Mutating a minibinder against a bS18 acetyltransferase

The target was the [ribosomal protein bS18]-alanine N-acetyltransferase from Lactobacillales: MIVTKENYEPLELAGKLYEVAEKSYLHGSPWNQKQFQEDLVNPYSQYLIWLEETKIIGFIAFHQIFDEIEVMHVVVLPAYQGGKIGYALFLQLNQQAKKAEIRQIFLEVRQSNKVARHLYEKSGFEVIGERENYYQNPVEKAILMVKKR

The starting binder, 94 residues long, was: MEKELEVYALVRGEGNPEPVDKKVILVDSWEVETKKGKILVLQFRDENGKLYFKHMIVEFGKKLIEDLEKGIPPPSISAIERSKEEFEEKLKKN

Computed backbone of the complex, before any changes:
Amino acid sequence: MIVTKENYEPLELAGKLYEVAEKSYLHGSPWNQKQFQEDLVNPYSQYLIWLEETKIIGFIAFHQIFDEIEVMHVVVLPAYQGGKIGYALFLQLNQQAKKAEIRQIFLEVRQSNKVARHLYEKSGFEVIGERENYYQNPVEKAILMVKKR
Amino acid sequence: MEKELEVYALVRGEGNPEPVDKKVILVDSWEVETKKGKILVLQFRDENGKLYFKHMIVEFGKKLIEDLEKGIPPPSISAIERSKEEFEEKLKKN
Repeated sequence: MIVTKENYEPLELAGKLYEVAEKSYLHGSPWNQKQFQEDLVNPYSQYLIWLEETKIIGFIAFHQIFDEIEVMHVVVLPAYQGGKIGYALFLQLNQQAKKAEIRQIFLEVRQSNKVARHLYEKSGFEVIGERENYYQNPVEKAILMVKKR
Repeated sequence: MEKELEVYALVRGEGNPEPVDKKVILVDSWEVETKKGKILVLQFRDENGKLYFKHMIVEFGKKLIEDLEKGIPPPSISAIERSKEEFEEKLKKN
């Protein structure tokens, strides 16, 4: 079941999202809990959250301002990776983007993250650039991808 | 802002859907009030004098500018060639 941030109190949700991100990113969460909390109260930040009962299994965090979306996080717990949760979350994002007449969706991804890159390509994203030394701990190139509408 | 900051950005010409990755200069930024709250607008210029605009959540846009001033590469930047008047009119409608 997919829900949104409006189903939660921001402080409670920030803790839950941080725990999921910390367990799911190979190198730990890029945001700390306070950063999630601050993002959650912003009216331009949106979240698509995959629930199984009361447990958050994965989410997409994104900023939607007018006709553009910038994806901030795409996270699925390790035990649930390789299923269709990531694809289902992107399908929902694409449906929302279509209804809102979004012109472009942007994201970055570690060069080495081949699973995520394949998911994004299957979801209609194309590579349009690179940024050397963008990621830290370890240092790694970012691949820039866009989905045009 | 007096200081010109170079950055690579994904820019699009008017009517051209294909973004191009190119070096641009951040030449101005300002806050705009919308029905939902404030956003930050960033104005860029390319080597030919064309202007490109991006909107961001204020806190993220301020962080981006601070990082550029420190020489830290920003996240991906996308910007669209538009007239300033046209862009601001769109913002008023939310």

All structures and effects on binding were computed with a model rather than measured.

Round 1 paired H55P with P75I, and was predicted to be a large affinity-enhancing change. In the binder's fourth strand, His55 had hydrogen-bonded to the backbone of target Ile65 and rested against Ile65 and Phe66; proline kept only the packing. Loop residue Ile75 merely grazed target Tyr134, where Pro75 had packed. Elsewhere, binder Lys54 gained a salt bridge to target Glu68, and binder Phe87 met target Phe66. The benefit may have come from this resettling, though neither mutation could be credited alone. Both entered the parent sequence.

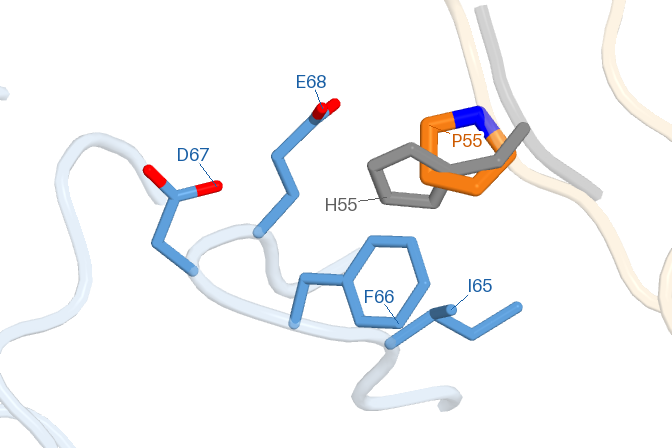
H55P beside target Ile65 and Phe66, with the old side chain gray, the new one orange and target residues blue. Dashes in these pictures mark polar contacts in a single prediction; the text follows the consensus of the predictions, so the two can differ.

Round 2 made L10P in the first strand, and the variant was predicted to bind about as well as the parent sequence. Proline touched the same target residues as leucine, Phe106, Ile128 and Leu144, suggesting that either nonpolar side chain could cover this patch. Leucine stayed.

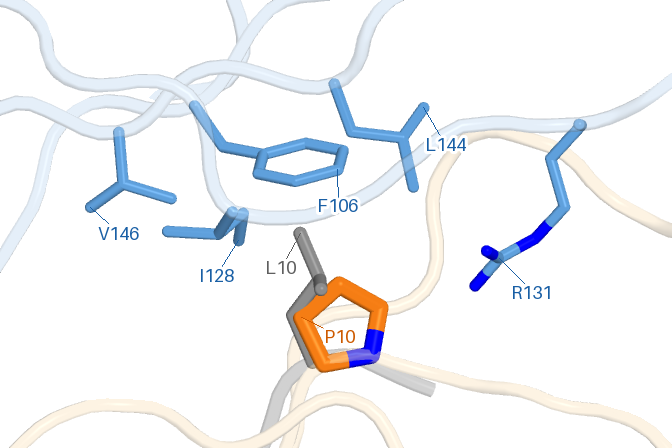
L10P with target Phe106, Ile128 and Leu144.

With I39V in round 3, the modelled complex was likely no tighter or looser. The shorter valine, in the third strand, still reached target Tyr44 and Ile65 but lost Phe66. Binder Ser78 gained hydrogen bonds to target Glu68 and Gln104, perhaps offsetting the loss. The mutation was not kept.

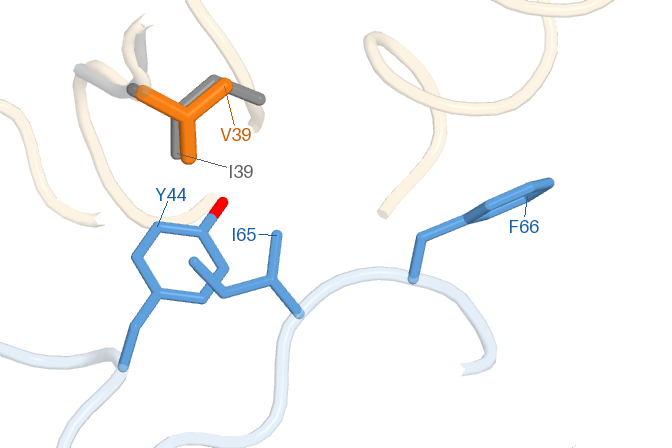
I39V with target Tyr44, Ile65 and Phe66.

The R12Q variant of round 4 was computed to be a roughly equivalent binder. Arg12, in the binder's first strand, had hydrogen-bonded to the backbone of target Arg103 while sitting near its positive charge. Glutamine only brushed that region, so losing the bond and the repulsion together may have evened out. Arginine stayed.

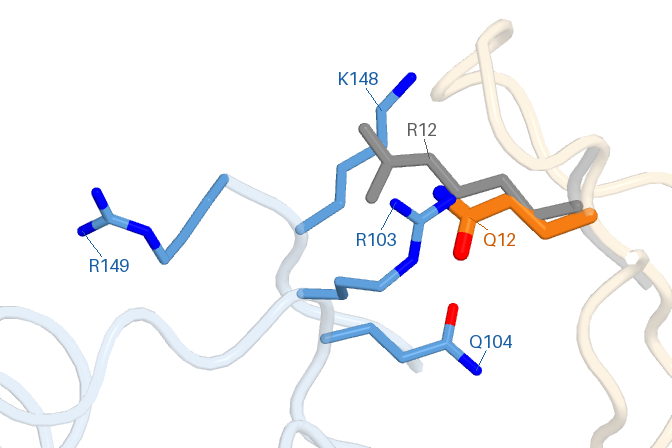
R12Q near target Arg103, Gln104 and Lys148.

In round 5, D21L and F60N made the predicted interaction much weaker. Asp21, in the binder's second strand, had formed a salt bridge with target Arg131, whereas leucine found no lasting partner. Phe60, in the first helix, had nestled against target Trp31, His63 and Met72, and the small, polar asparagine scarcely reached His63. Either loss could have mattered, and both mutations were dropped.

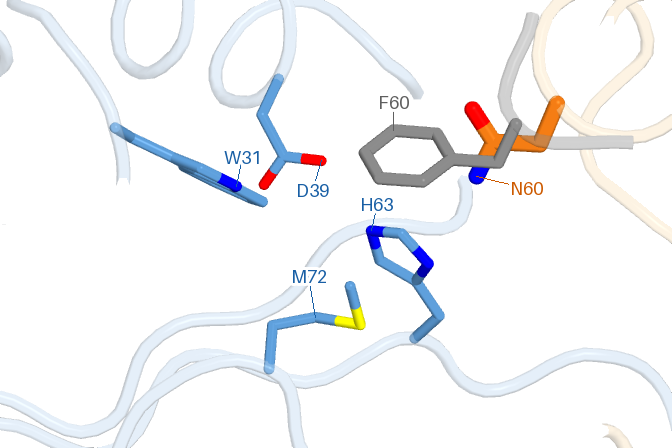
F60N with target Trp31, His63 and Met72.

Under R12Y and I57V in round 6, predicted affinity went down. Binder Tyr12 hydrogen-bonded to target Glu68 and lay against Gln104 and Phe106, replacing arginine's bond to Arg103. In a binder loop, Val57 kept isoleucine's contacts with target Asn42 and His63 but lost Tyr44. That lost packing was a plausible cause, though not an isolated one, and the parent sequence stood.

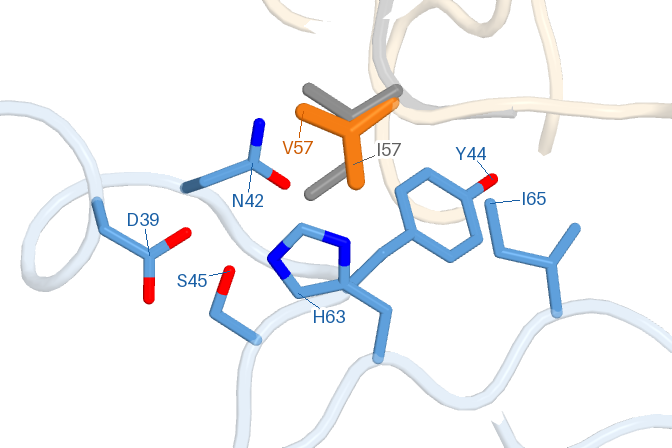
I57V with target Asn42, Tyr44 and His63.

Round 7 combined P55V and I57S, a strongly affinity-reducing change in the prediction. The binder could no longer be placed reliably, so there were no new contacts to read. Serine probably could not replace isoleucine against target Asn42, Tyr44 and His63, although removing proline from beside target Ile65 and Phe66 may also have hurt. Neither was kept.

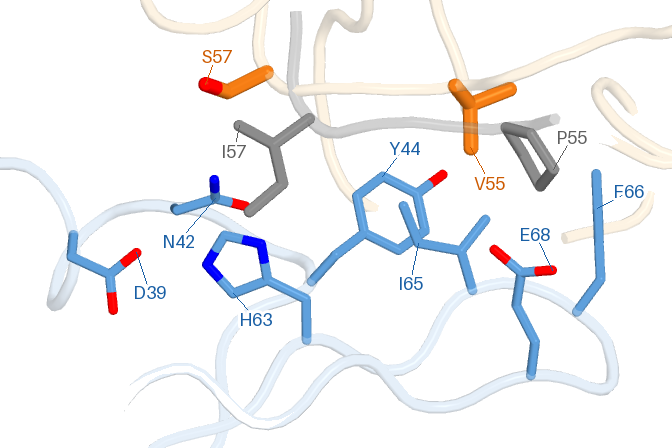
P55V and I57S near target Tyr44, His63, Ile65 and Phe66.

Next to the parent sequence, round 8's variant with E59K and R82K was expected to bind about equally well. In the first helix, Lys59 formed a salt bridge with target Glu38, where glutamate had only skimmed Asn42. Binder Lys82 gave up arginine's bridge to target Asp67 and leaned on Phe66, while binder Arg12 paired with target Asp67 and Glu68. The reshuffled charges apparently brought no net benefit, and the pair was set aside.

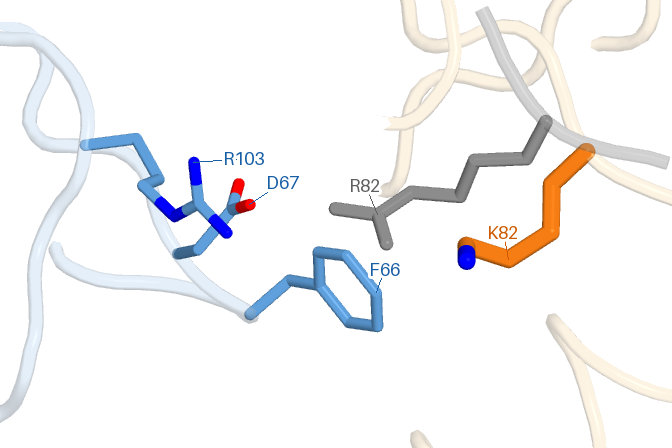
R82K with target Phe66, Asp67 and Arg103.

With I57T and F87D in round 9, the modelled complex was likely far looser, and its geometry was uncertain. Binder Ile57 had lain against target Asn42, Tyr44 and His63, and Phe87, in the binder's second helix, against target Phe66. Polar replacements presumably suited these largely aromatic surfaces poorly, and both were discarded.

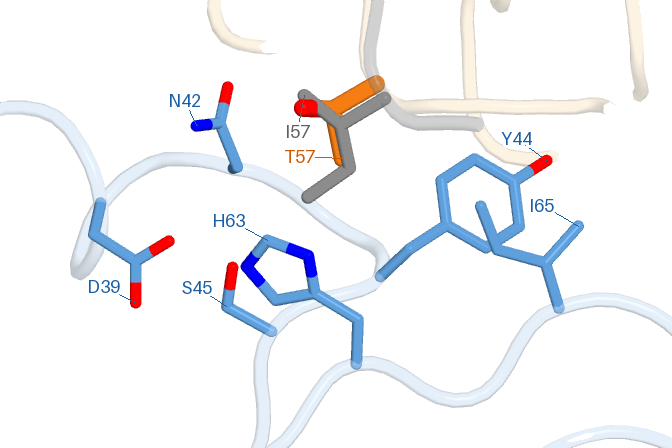
I57T near target Asn42, Tyr44 and His63.

Round 10's variant, carrying F60M and S78Q, was predicted to be a weaker binder. Met60 kept contact with target His63 but lost Trp31 and Met72, while Gln78, in the fifth strand, touched target Phe106 as serine had. As in round 5, the result suggested that binder position 60 benefited from a broad aromatic ring, although neither round tested it alone. The parent sequence was unchanged.

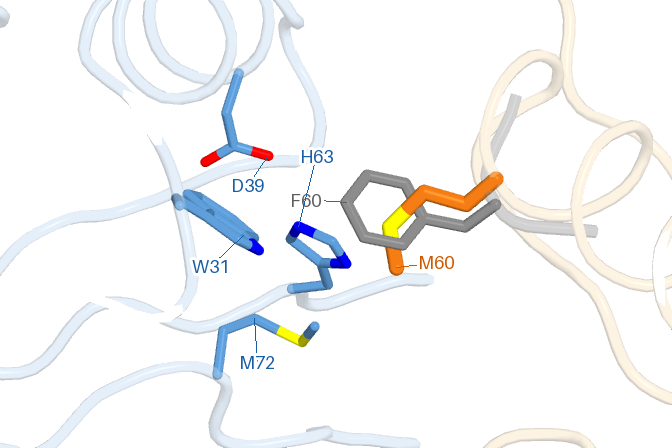
F60M with target Trp31, His63 and Met72.

In round 11, K90L made the computed interaction stronger. Lys90, in the binder's second helix, had touched target Phe66 and formed a salt bridge with Asp67. Leucine kept only the Phe66 contact, so a hydrophobic neighbour for that ring seemed worth more than the charge pair. Further off, binder Pro74 met target Asn133 and Tyr134, and the backbone of binder Ile75 bonded to target Arg131. K90L joined the parent sequence.

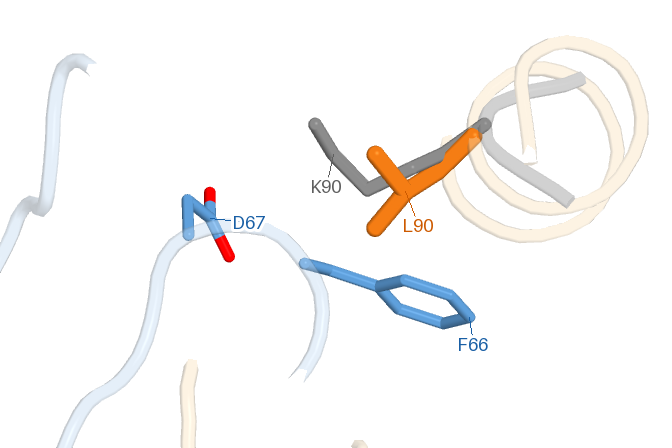
K90L beside target Phe66 and Asp67.

Under I77N and A79D in round 12, predicted affinity fell sharply, and no dependable binding mode emerged. These fifth-strand residues had only grazed target Phe106 and Gln104, respectively, so their contacts did not explain the drop. The polar side chains may have disturbed the binder's own fold. Neither was carried forward.

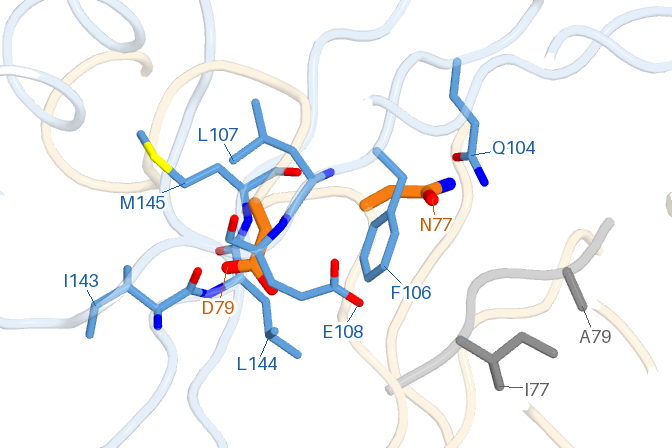
I77N and A79D laid onto the earlier design's pose, near target Gln104 and Phe106.

Round 13 brought E14K and S78V, together predicted to be an affinity-enhancing change. Binder loop position 14 had no persistent target contact before or after. Val78 kept serine's contact with target Phe106 and added Gln104, while binder Arg12 gained a hydrogen bond to target Gln104. Valine suits strands and offers more nonpolar surface, making it the likelier contributor, but a longer-range effect of the charge reversal remained possible. Both entered the parent sequence.

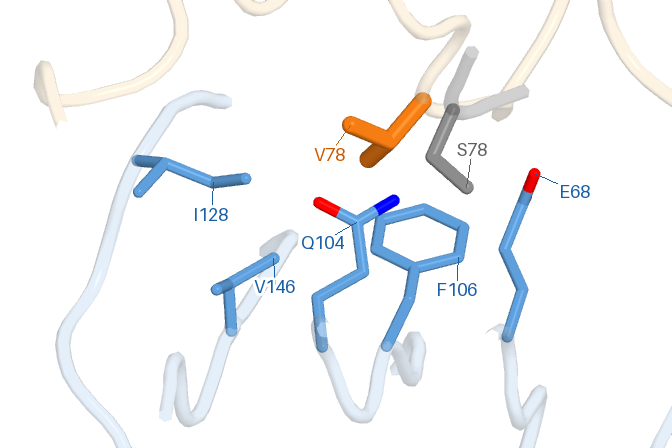
S78V with target Gln104 and Phe106.

Round 14's variant, with R12E and N16F, was predicted to bind worse than the parent sequence. Binder Glu12 formed salt bridges with target Arg103 and Lys148 but lost arginine's hydrogen bond to Gln104. In the adjoining loop, Phe16 lay against target Arg103, and the backbone bond from Asn16 to target Lys148 disappeared. The new contacts apparently did not repay those losses, and the pair was dropped.

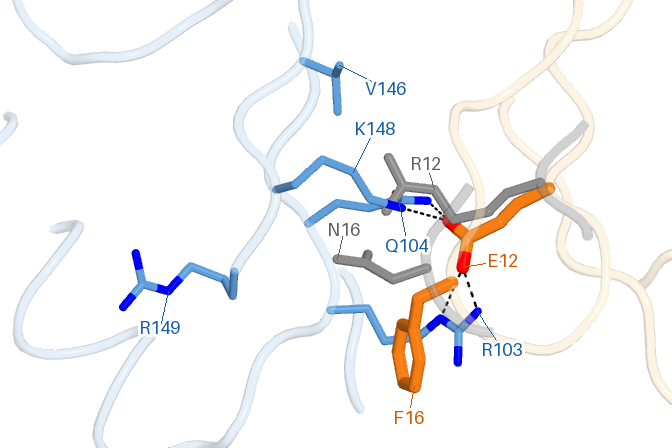
R12E and N16F with target Arg103, Gln104 and Lys148.

With F87S in round 15, the modelled complex was likely much looser. Binder Phe87 had packed against target Phe66, whereas serine made no stable contact. This single mutation pointed to a need for the large nonpolar ring, consistent with round 9, and phenylalanine stayed.

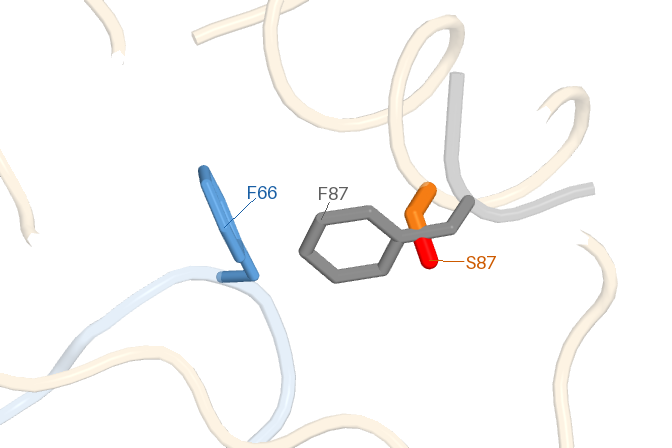
F87S beside target Phe66.

The best design was that of round 13, carrying E14K, H55P, P75I, S78V and K90L, and it was predicted to bind far better than the start: MEKELEVYALVRGKGNPEPVDKKVILVDSWEVETKKGKILVLQFRDENGKLYFKPMIVEFGKKLIEDLEKGIPPISIVAIERSKEEFEELLKKN

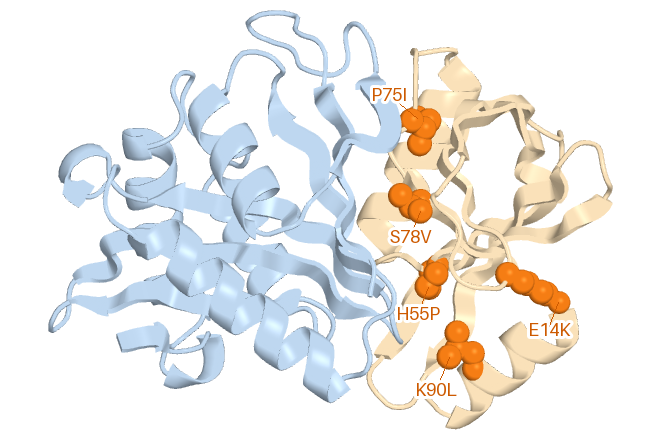
The whole final complex, with the target pale blue, the binder pale orange and side chains that differ from the start as orange spheres.

Overall, the predictions favored a hydrophobic collar around target Phe66, with phenylalanine at binder position 87 and leucine at 90, both supported by single mutations. Paired mutations suggested keeping binder Ile57 against target Tyr44 and His63, binder Phe60 against target Trp31 and Met72, and binder Val78 against target Gln104 and Phe106, along with the binder's Pro55 and Ile75. Among polar contacts, the best design retained binder Asp21 with target Arg131 and binder Arg12 with target Gln104, although position 12 had earlier tolerated glutamine. Extra salt bridges brought no reliable predicted gain. The changes to avoid were smaller or polar side chains at binder positions 57, 60 and 87, and polar replacements at 77 and 79 together.